# Editing a helical minibinder against the bacterial ribonuclease P protein

A surface that mixes hydrocarbon with charge asks two things of a binder: to cover the nonpolar side chains, and to leave the neighboring polar groups with either water or a partner. The site examined on the protein component of bacterial ribonuclease P posed this problem. Leucines, an isoleucine and tyrosines lay among lysines, glutamines and an arginine, spread over strands, a loop and a helix.

Target sequence: MDNDLYLKISSSTKQTFNHANKLIQKNLRVLYMDNGLSHSRIAIQISKKAVKLAVTRNRIRRTIRESFRSILTELPPYDMLVLITSKISSEKHEISDILMQEWILSIKSLQQYQS

Starting minibinder, 68 residues: NEFEEEVKAYIQSLKMRANLIVYAYNKGDPELLRQAVNAFFALAETLPKYIRREIRKALGGEDDDDDQ

Predicted structure:
Amino acid sequence: MDNDLYLKISSSTKQTFNHANKLIQKNLRVLYMDNGLSHSRIAIQISKKAVKLAVTRNRIRRTIRESFRSILTELPPYDMLVLITSKISSEKHEISDILMQEWILSIKSLQQYQS
Amino acid sequence: NEFEEEVKAYIQSLKMRANLIVYAYNKGDPELLRQAVNAFFALAETLPKYIRREIRKALGGEDDDDDQ
């Protein structure tokens, strides 16, 4: 189990991200900052307002984590917080696909951006 | 203040998509290009009008906030 890749969400963790860089998509945000480590770490927050069913939230988390692991060596070492916390106006059956599409585009943007 | 930080975050996000558009064009990846362009305009369409004006100014765009 690769537990050093996953941040725990707490009030102190969220405060750490208050001034992080933000990548904003229509339905998700990626907060990120340099962590000074040898690899990136990720936390994922998905609200019931955004995704009603717990099984769907867990599937999205799992898929994002799998994607994150597959590109881990292609990112600068960031601590990342993925926020999916706003109501999504799309059809319920499309929400998972929309969020994964936005996540993938976020990662590609981060891979190619030179700050 | 929180409003200024939010505007900065939108500006940064649009800049990152613009960079991805250029990358996709240079790489010859039409699917990524389509996705990056669609994401750019989707974000712009979800913004309040006043935030869109500030972002356009920051990116060196046209001045169309003279409608006051």

Each round applied one or two edits to the current lead, the best binder up to that point. All structures and effects on binding described here came from computation, and none was measured.

## Round 1: R17→Q

The edit R17→Q, in the binder's first helix, greatly increased predicted affinity. The arginine had rested against target Q25 and formed hydrogen bonds with it and with the backbone of target I24, whereas the glutamine only grazed target Q25 and S109. Losing these contacts did not explain the gain, though removing a positive charge near a lysine-rich surface may have helped. The variant became the current lead.

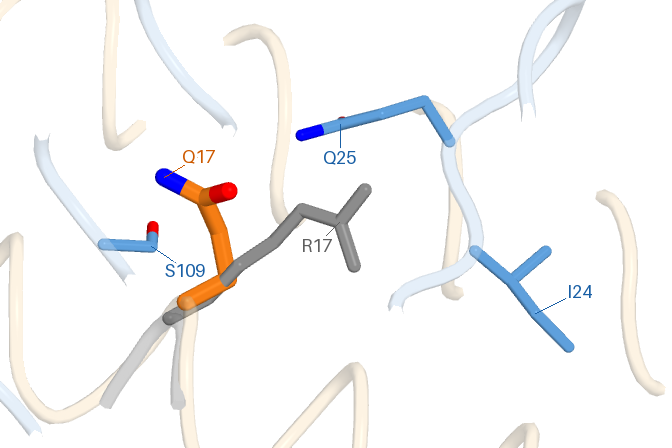
R17→Q near target I24, Q25 and S109, with the old side chain in gray, the new one in orange and target residues in blue. The close-ups each come from a single predicted structure, whose polar contacts are dashed; the description keeps to bonds found in a majority of the models.

## Round 2: Q17→L and A44→L

With Q17→L and A44→L together, the design was predicted to bind far worse. Binder Q17 had lightly touched target Q25 and S109, and A44, in the binder's second helix, had made no consistent contact. The variant could not be placed reliably on the target, and this round alone could not show which leucine was responsible. Neither was kept.

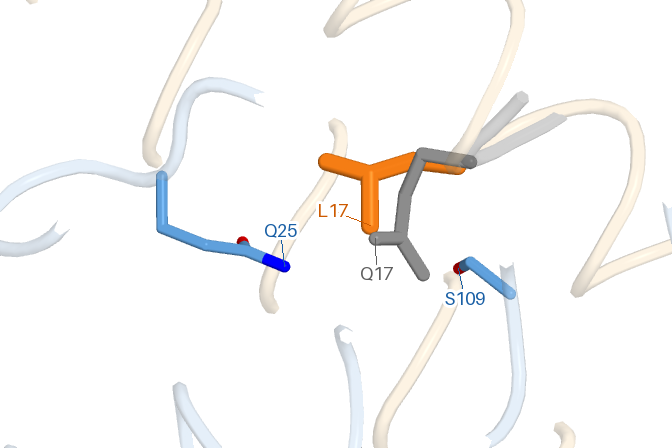
Q17→L beside target Q25 and S109, with the variant laid onto the earlier design's pose.

## Round 3: M16→Q

The calculation strongly disfavored M16→Q. The methionine had nestled against target L23, L110 and Y113, bridging strand and helix. Glutamine retained target L23 and Y113 and added a hydrogen bond to target Y32, but lost L110, while binder N19 lost its contacts with target Y113 and the Q112 backbone. A polar amide was probably a poor substitute for a thioether in this hydrophobic cluster, even with a hydrogen-bonding partner. M16 stayed.

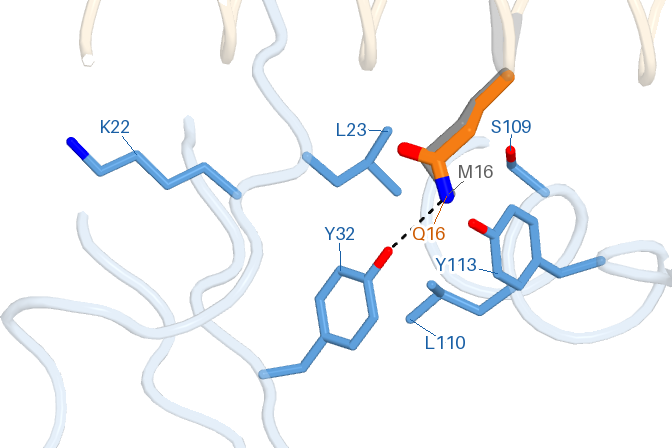
M16→Q among target L23, Y32, L110 and Y113.

## Round 4: Q35→Y and A36→Y

The modelled interaction got weaker when Q35→Y and A36→Y were made in the second helix. Both tyrosines lay against target L105, which binder Q35 had already contacted and A36 had only brushed. New packing also appeared elsewhere, including binder A39 against target L105. However, binder S13 and L32 parted from target L23 and K108, respectively, and binder N19 lost its hydrogen bond to the target Q112 backbone. The rings may have shifted the binder at a net cost, and both were dropped.

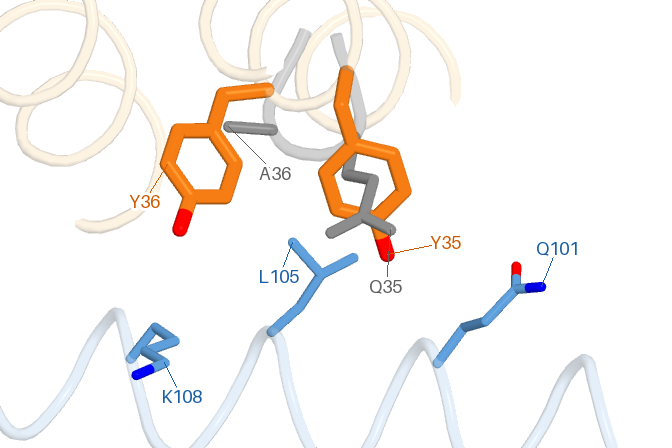
Q35→Y and A36→Y near target Q101, L105 and K108.

## Round 5: Q17→L

Made alone, Q17→L sharply decreased predicted affinity. The glutamine's glancing contacts with target Q25 and S109 gave way to an uncertain binding arrangement, so this edit was sufficient for a loss like that of round 2. Glutamine had now outperformed both arginine and leucine, suggesting that these polar neighbors suited an uncharged polar side chain. The current lead kept Q17.

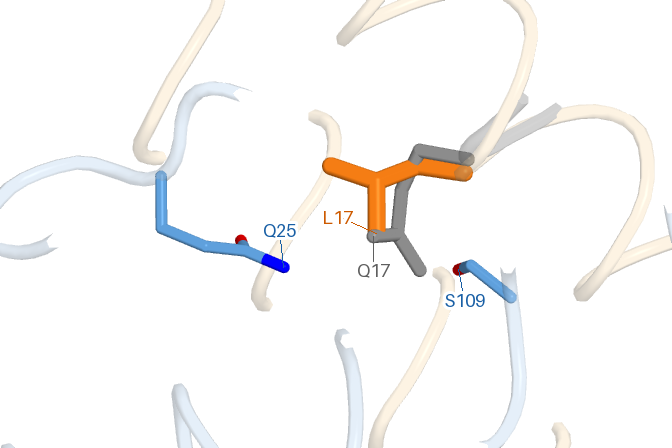
Q17→L superimposed on the earlier design's pose, next to target Q25 and S109.

## Round 6: V22→A and P48→V

The pair V22→A and P48→V increased predicted affinity. Neither binder position made a persistent contact with the target before or after, so the contacts offered no explanation. Alanine generally suits a helix better than valine, and replacing proline restores a backbone hydrogen-bond donor, which made an effect on the binder's own fold plausible. The contributions were not separated, and both edits joined Q17 in the current lead.

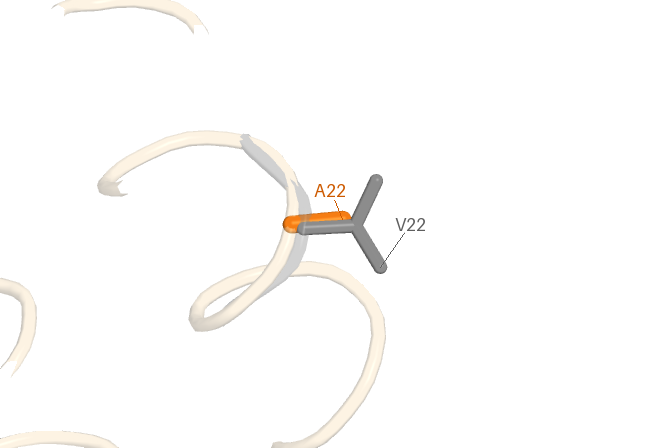
V22→A, with no target residue close enough to be drawn.

## Round 7: S13→W

The binder carrying S13→W was predicted to bind much worse. The serine had fitted against target L23 and I24 and formed a hydrogen bond with the I24 backbone. With tryptophan, no dependable model of the complex emerged. So close an approach to the target strand probably left no room for an indole ring, and the serine was retained.

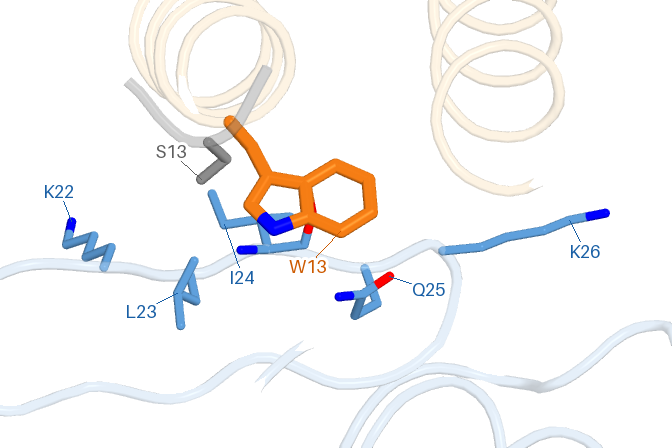
S13→W alongside target K22, L23, I24, Q25 and K26.

## Round 8: A9→G and S13→P

Combining A9→G with S13→P made the modelled interaction far weaker. Binder A9 had leaned on target K22, one helical turn from the hydrogen bond between binder S13 and target I24, but the variant's position was unresolved. Glycine and proline both tend to destabilize helices, and proline lacks the serine hydroxyl, so either edit could have contributed. Both were discarded.

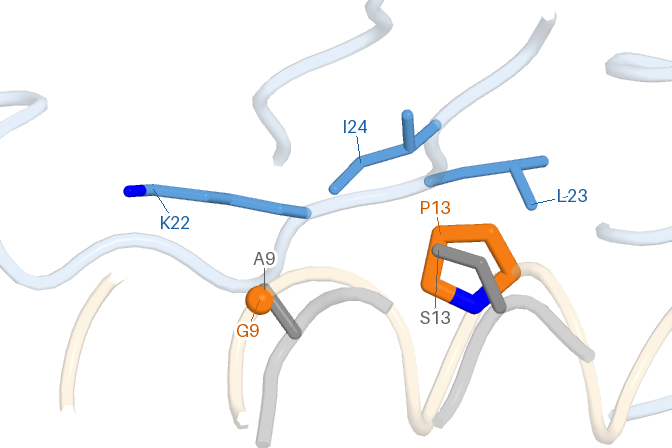
A9→G and S13→P laid onto the earlier design's pose, near target K22, L23 and I24.

## Round 9: E6→L and Y23→L

Predicted affinity fell steeply with E6→L and Y23→L. Binder E6 had formed salt bridges with target K22 and R29, and binder Y23 had lain against target Q112. The new contacts could not be assigned with confidence. Leucine could supply neither the negative charge nor the broad ring, so both ends of the helix's contact face may have suffered. The current lead was unchanged.

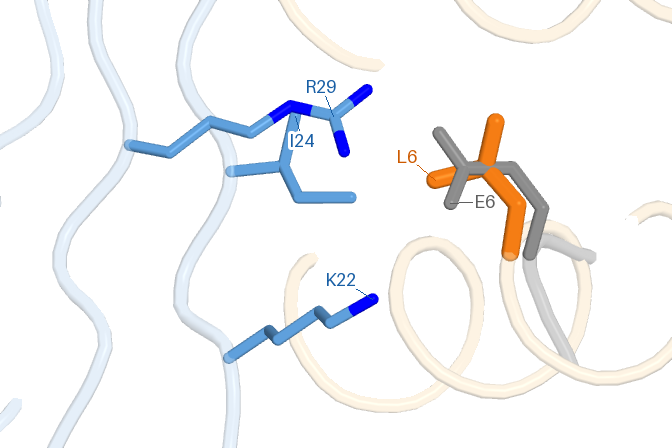
E6→L overlaid on the earlier design's pose, with target K22, I24 and R29.

## Round 10: A9→R and L20→F

Together, A9→R and L20→F were heavily disfavored by the calculation. Binder A9 had contacted target K22, and binder L20 had sat against target L105 and K108; the variant had no well-defined placement. Repulsion between the arginine and target K22 was one possible cause, and crowding by the phenyl ring was another. Neither edit was carried forward.

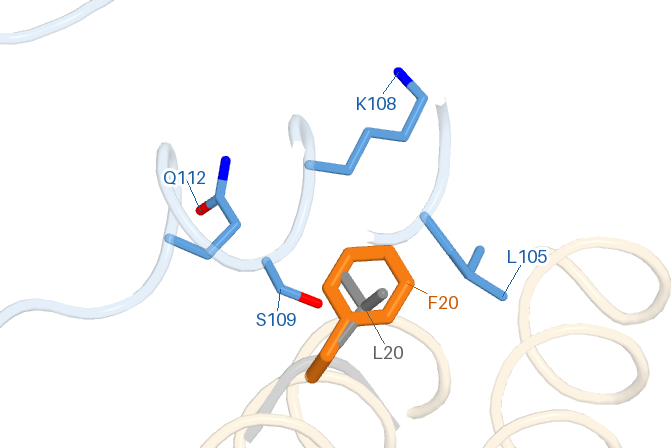
L20→F near target L105, K108, S109 and Q112.

## Round 11: L20→R

The single edit L20→R was expected to hurt binding severely. Leucine had offered a nonpolar surface to target L105 and K108, whereas the arginine variant yielded no trustworthy bound structure. Although lysine has a hydrocarbon stem that can pack with leucine, its charged tip would probably repel arginine. L20 remained in place.

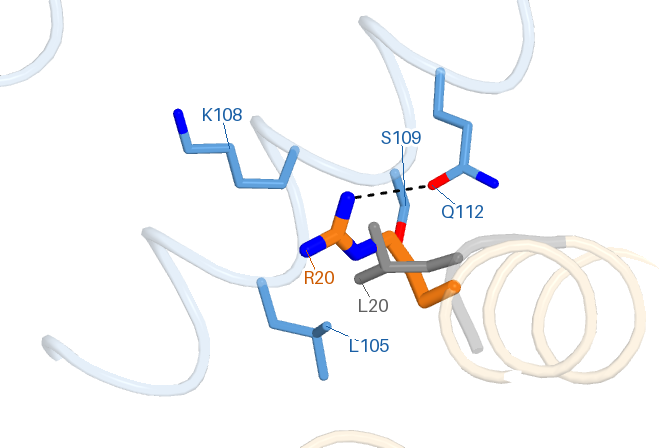
L20→R with target L105, K108, S109 and Q112.

## Round 12: N19→M and Y23→N

After N19→M and Y23→N, the design was predicted to bind worse. Binder position 19 exchanged its packing against target Y113 for a hydrogen bond from its own backbone to target Q112. Binder N23 still touched Q112, as the tyrosine had. Reduced coverage of this end of the target helix might have accounted for the loss, though neither edit could be singled out, and the pair was set aside.

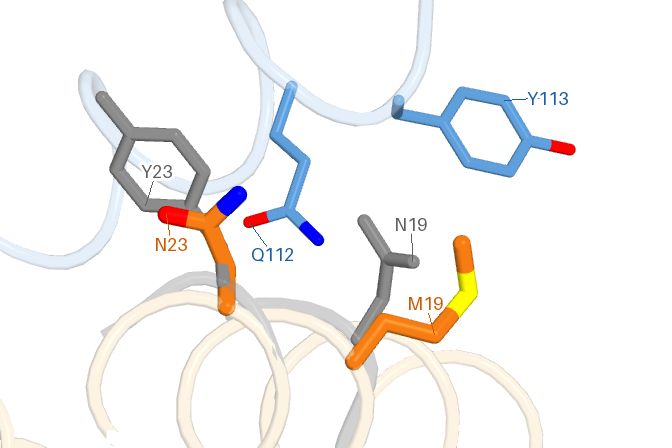
N19→M and Y23→N beside target Q112 and Y113.

## Round 13: Y23→R

Y23→R weakened the modelled interaction. The arginine preserved the tyrosine's packing against target Q112 and added a hydrogen bond to it, but binder M16 lost target L110 and binder N19 lost target Y113. As in round 3, a new hydrogen bond apparently failed to repay lost packing. The current lead retained Y23.

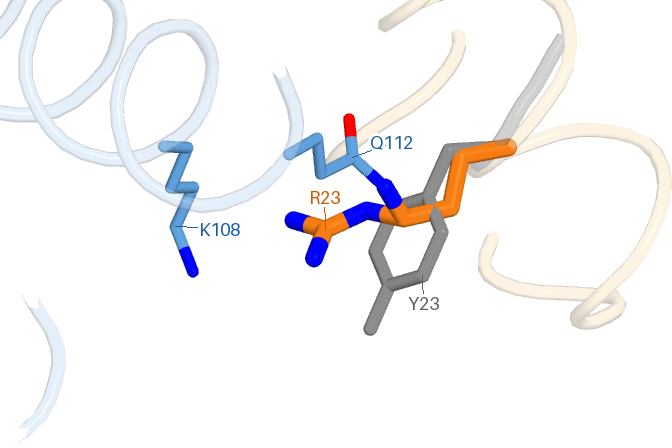
Y23→R near target K108 and Q112.

## Round 14: Y10→D and M16→V

A large decrease in predicted affinity followed Y10→D and M16→V. Binder Y10 had covered target I24, and binder M16 had reached target L23, L110 and Y113. How the variant would sit remained unclear. Aspartate was a poor chemical match for isoleucine, and the short, branched valine probably lacked methionine's reach, but their shares of the loss were unknown. Both edits were rejected.

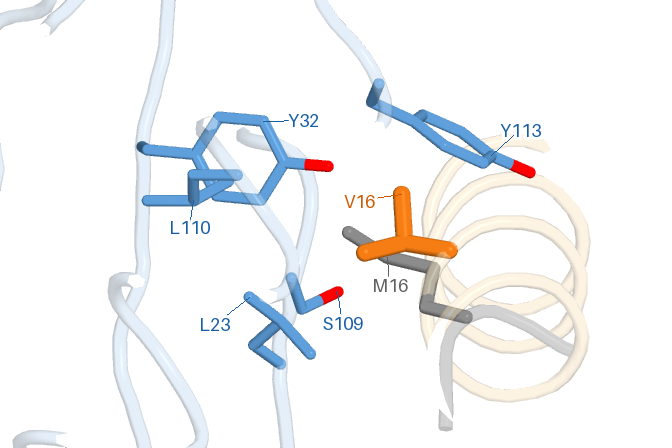
M16→V among target L23, Y32, S109, L110 and Y113.

## Round 15: N19→K

N19→K was disfavored by the calculation. The lysine maintained the asparagine's contact with target Y113 and extended it to target Q112, so the contacts did not account for the decline. An added positive charge may have been unwelcome near this basic surface. N19 was kept.

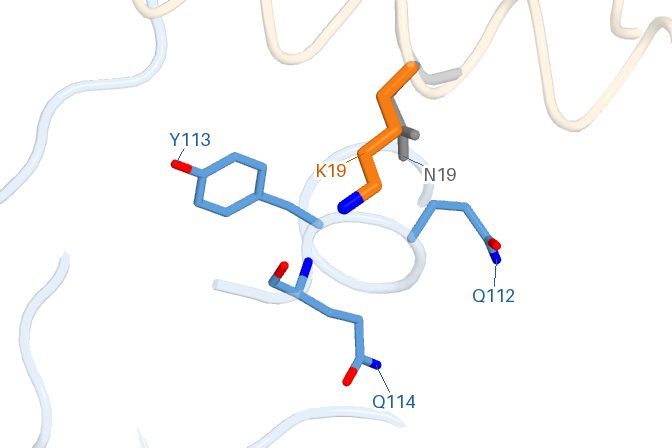
N19→K next to target Q112, Y113 and Q114.

## Round 16: A9→W and M16→G

The modelled interaction became much weaker with A9→W and M16→G. The current lead had placed A9 against target K22 and M16 in the target's hydrophobic cluster, while the variant found no convincing orientation. Tryptophan may have overfilled a close contact, and glycine left no side chain to meet target L23, L110 and Y113. Either could have been damaging, and neither was adopted.

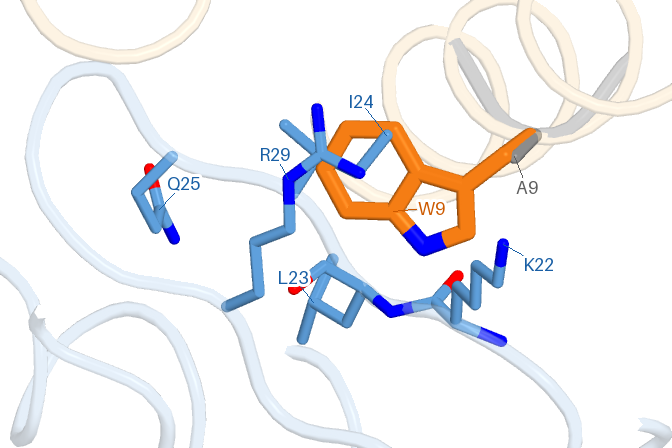
A9→W laid onto the earlier design's pose, near target K22, L23, I24, Q25 and R29.

## Round 17: Q12→R

Predicted affinity was essentially unchanged by Q12→R. The glutamine's hydrogen bond to target Y113 was replaced by one from arginine to target Y32, along with packing against target N21. This position seemed able to trade one polar partner for another, showing that added positive charge was not penalized everywhere. Without a clear gain, the current lead kept Q12.

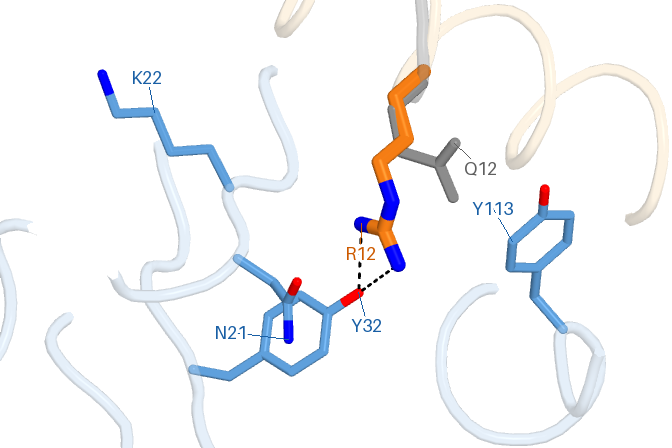
Q12→R with target N21, K22, Y32 and Y113.

## Round 18: L20→R and Y23→F

Pairing L20→R with Y23→F gave a design predicted to bind far worse. Binder L20 had met target L105 and K108, and binder Y23 had met target Q112, but the new complex was too uncertain to interpret. Because L20→R alone had caused a large loss, it was the likely cause here, and the value of the tyrosine hydroxyl remained open. Both edits were dropped.

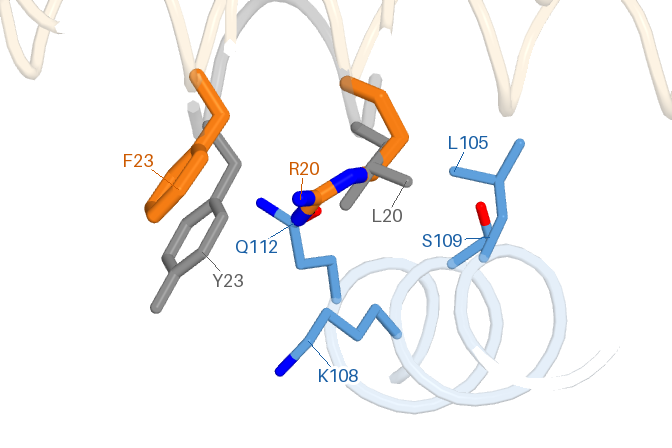
L20→R and Y23→F near target L105, K108, S109 and Q112.

## Round 19: S13→W and L43→F

The edits S13→W and L43→F were expected to hurt binding greatly. Binder S13 and L43 had converged on target I24 from different helices, with the serine also bonding to its backbone. The bulkier variant could not be positioned with any certainty. S13→W had been enough for such a loss in round 7, so little could be inferred about L43→F, and the current lead stood.

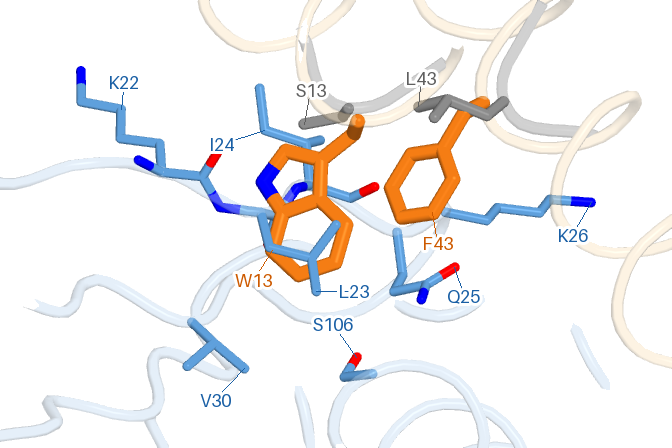
S13→W and L43→F overlaid on the earlier design's pose, with target K22 through K26, V30 and S106.

## The resulting design

The best design overall was the one from round 6, which carried R17→Q, V22→A and P48→V and was predicted to bind far better than the start.

Its sequence: NEFEEEVKAYIQSLKMQANLIAYAYNKGDPELLRQAVNAFFALAETLVKYIRREIRKALGGEDDDDDQ

Its interface was modelled with confidence, and none of the three edited residues was among its principal contacts.

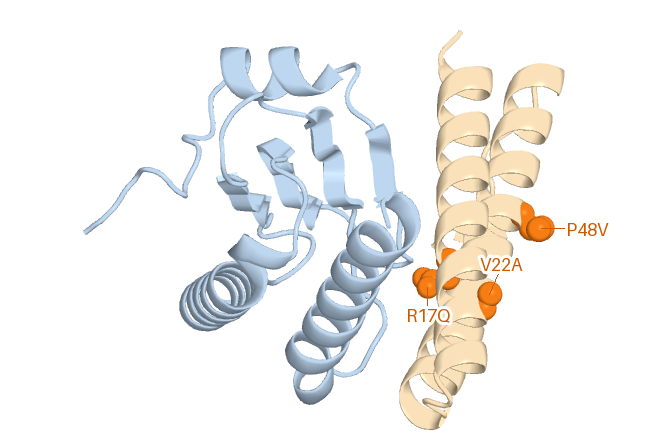
The whole final complex, with the target in pale blue, the binder in pale orange and side chains that differ from the start as orange spheres.

## What this target wanted from a binder

The predictions favored a binder whose first helix carried most of the interface, with a nonpolar center: a long, flexible M16 against target L23, L110 and Y113, and an aliphatic L20 against target L105 and K108. Beside these, they favored a small hydrogen-bonding S13 at the target I24 backbone and a neutral, polar Q17. Binder N19 and Y23, against target Y113 and Q112 respectively, were preferred to basic replacements, while binder position 12 accepted glutamine or arginine.

The favored design also paired an acidic E6 with target K22 and R29, a small A9 with target K22, and an aromatic Y10 with target I24, although these positions were edited only in combination. From the second helix, binder L32, Q35, A42 and L43 added packing against target K108, L105, K26 and I24, respectively.

The calculations argued against great bulk at binder position 13, a polar amide at 16, arginine or leucine at 17, positive charge at 19, 20 or 23, and paired tyrosines at 35 and 36. Extra contacts did not help when existing packing was lost. On the whole, the predictions favored preserving the central contacts while adjusting residues at the rim of the interface and away from it.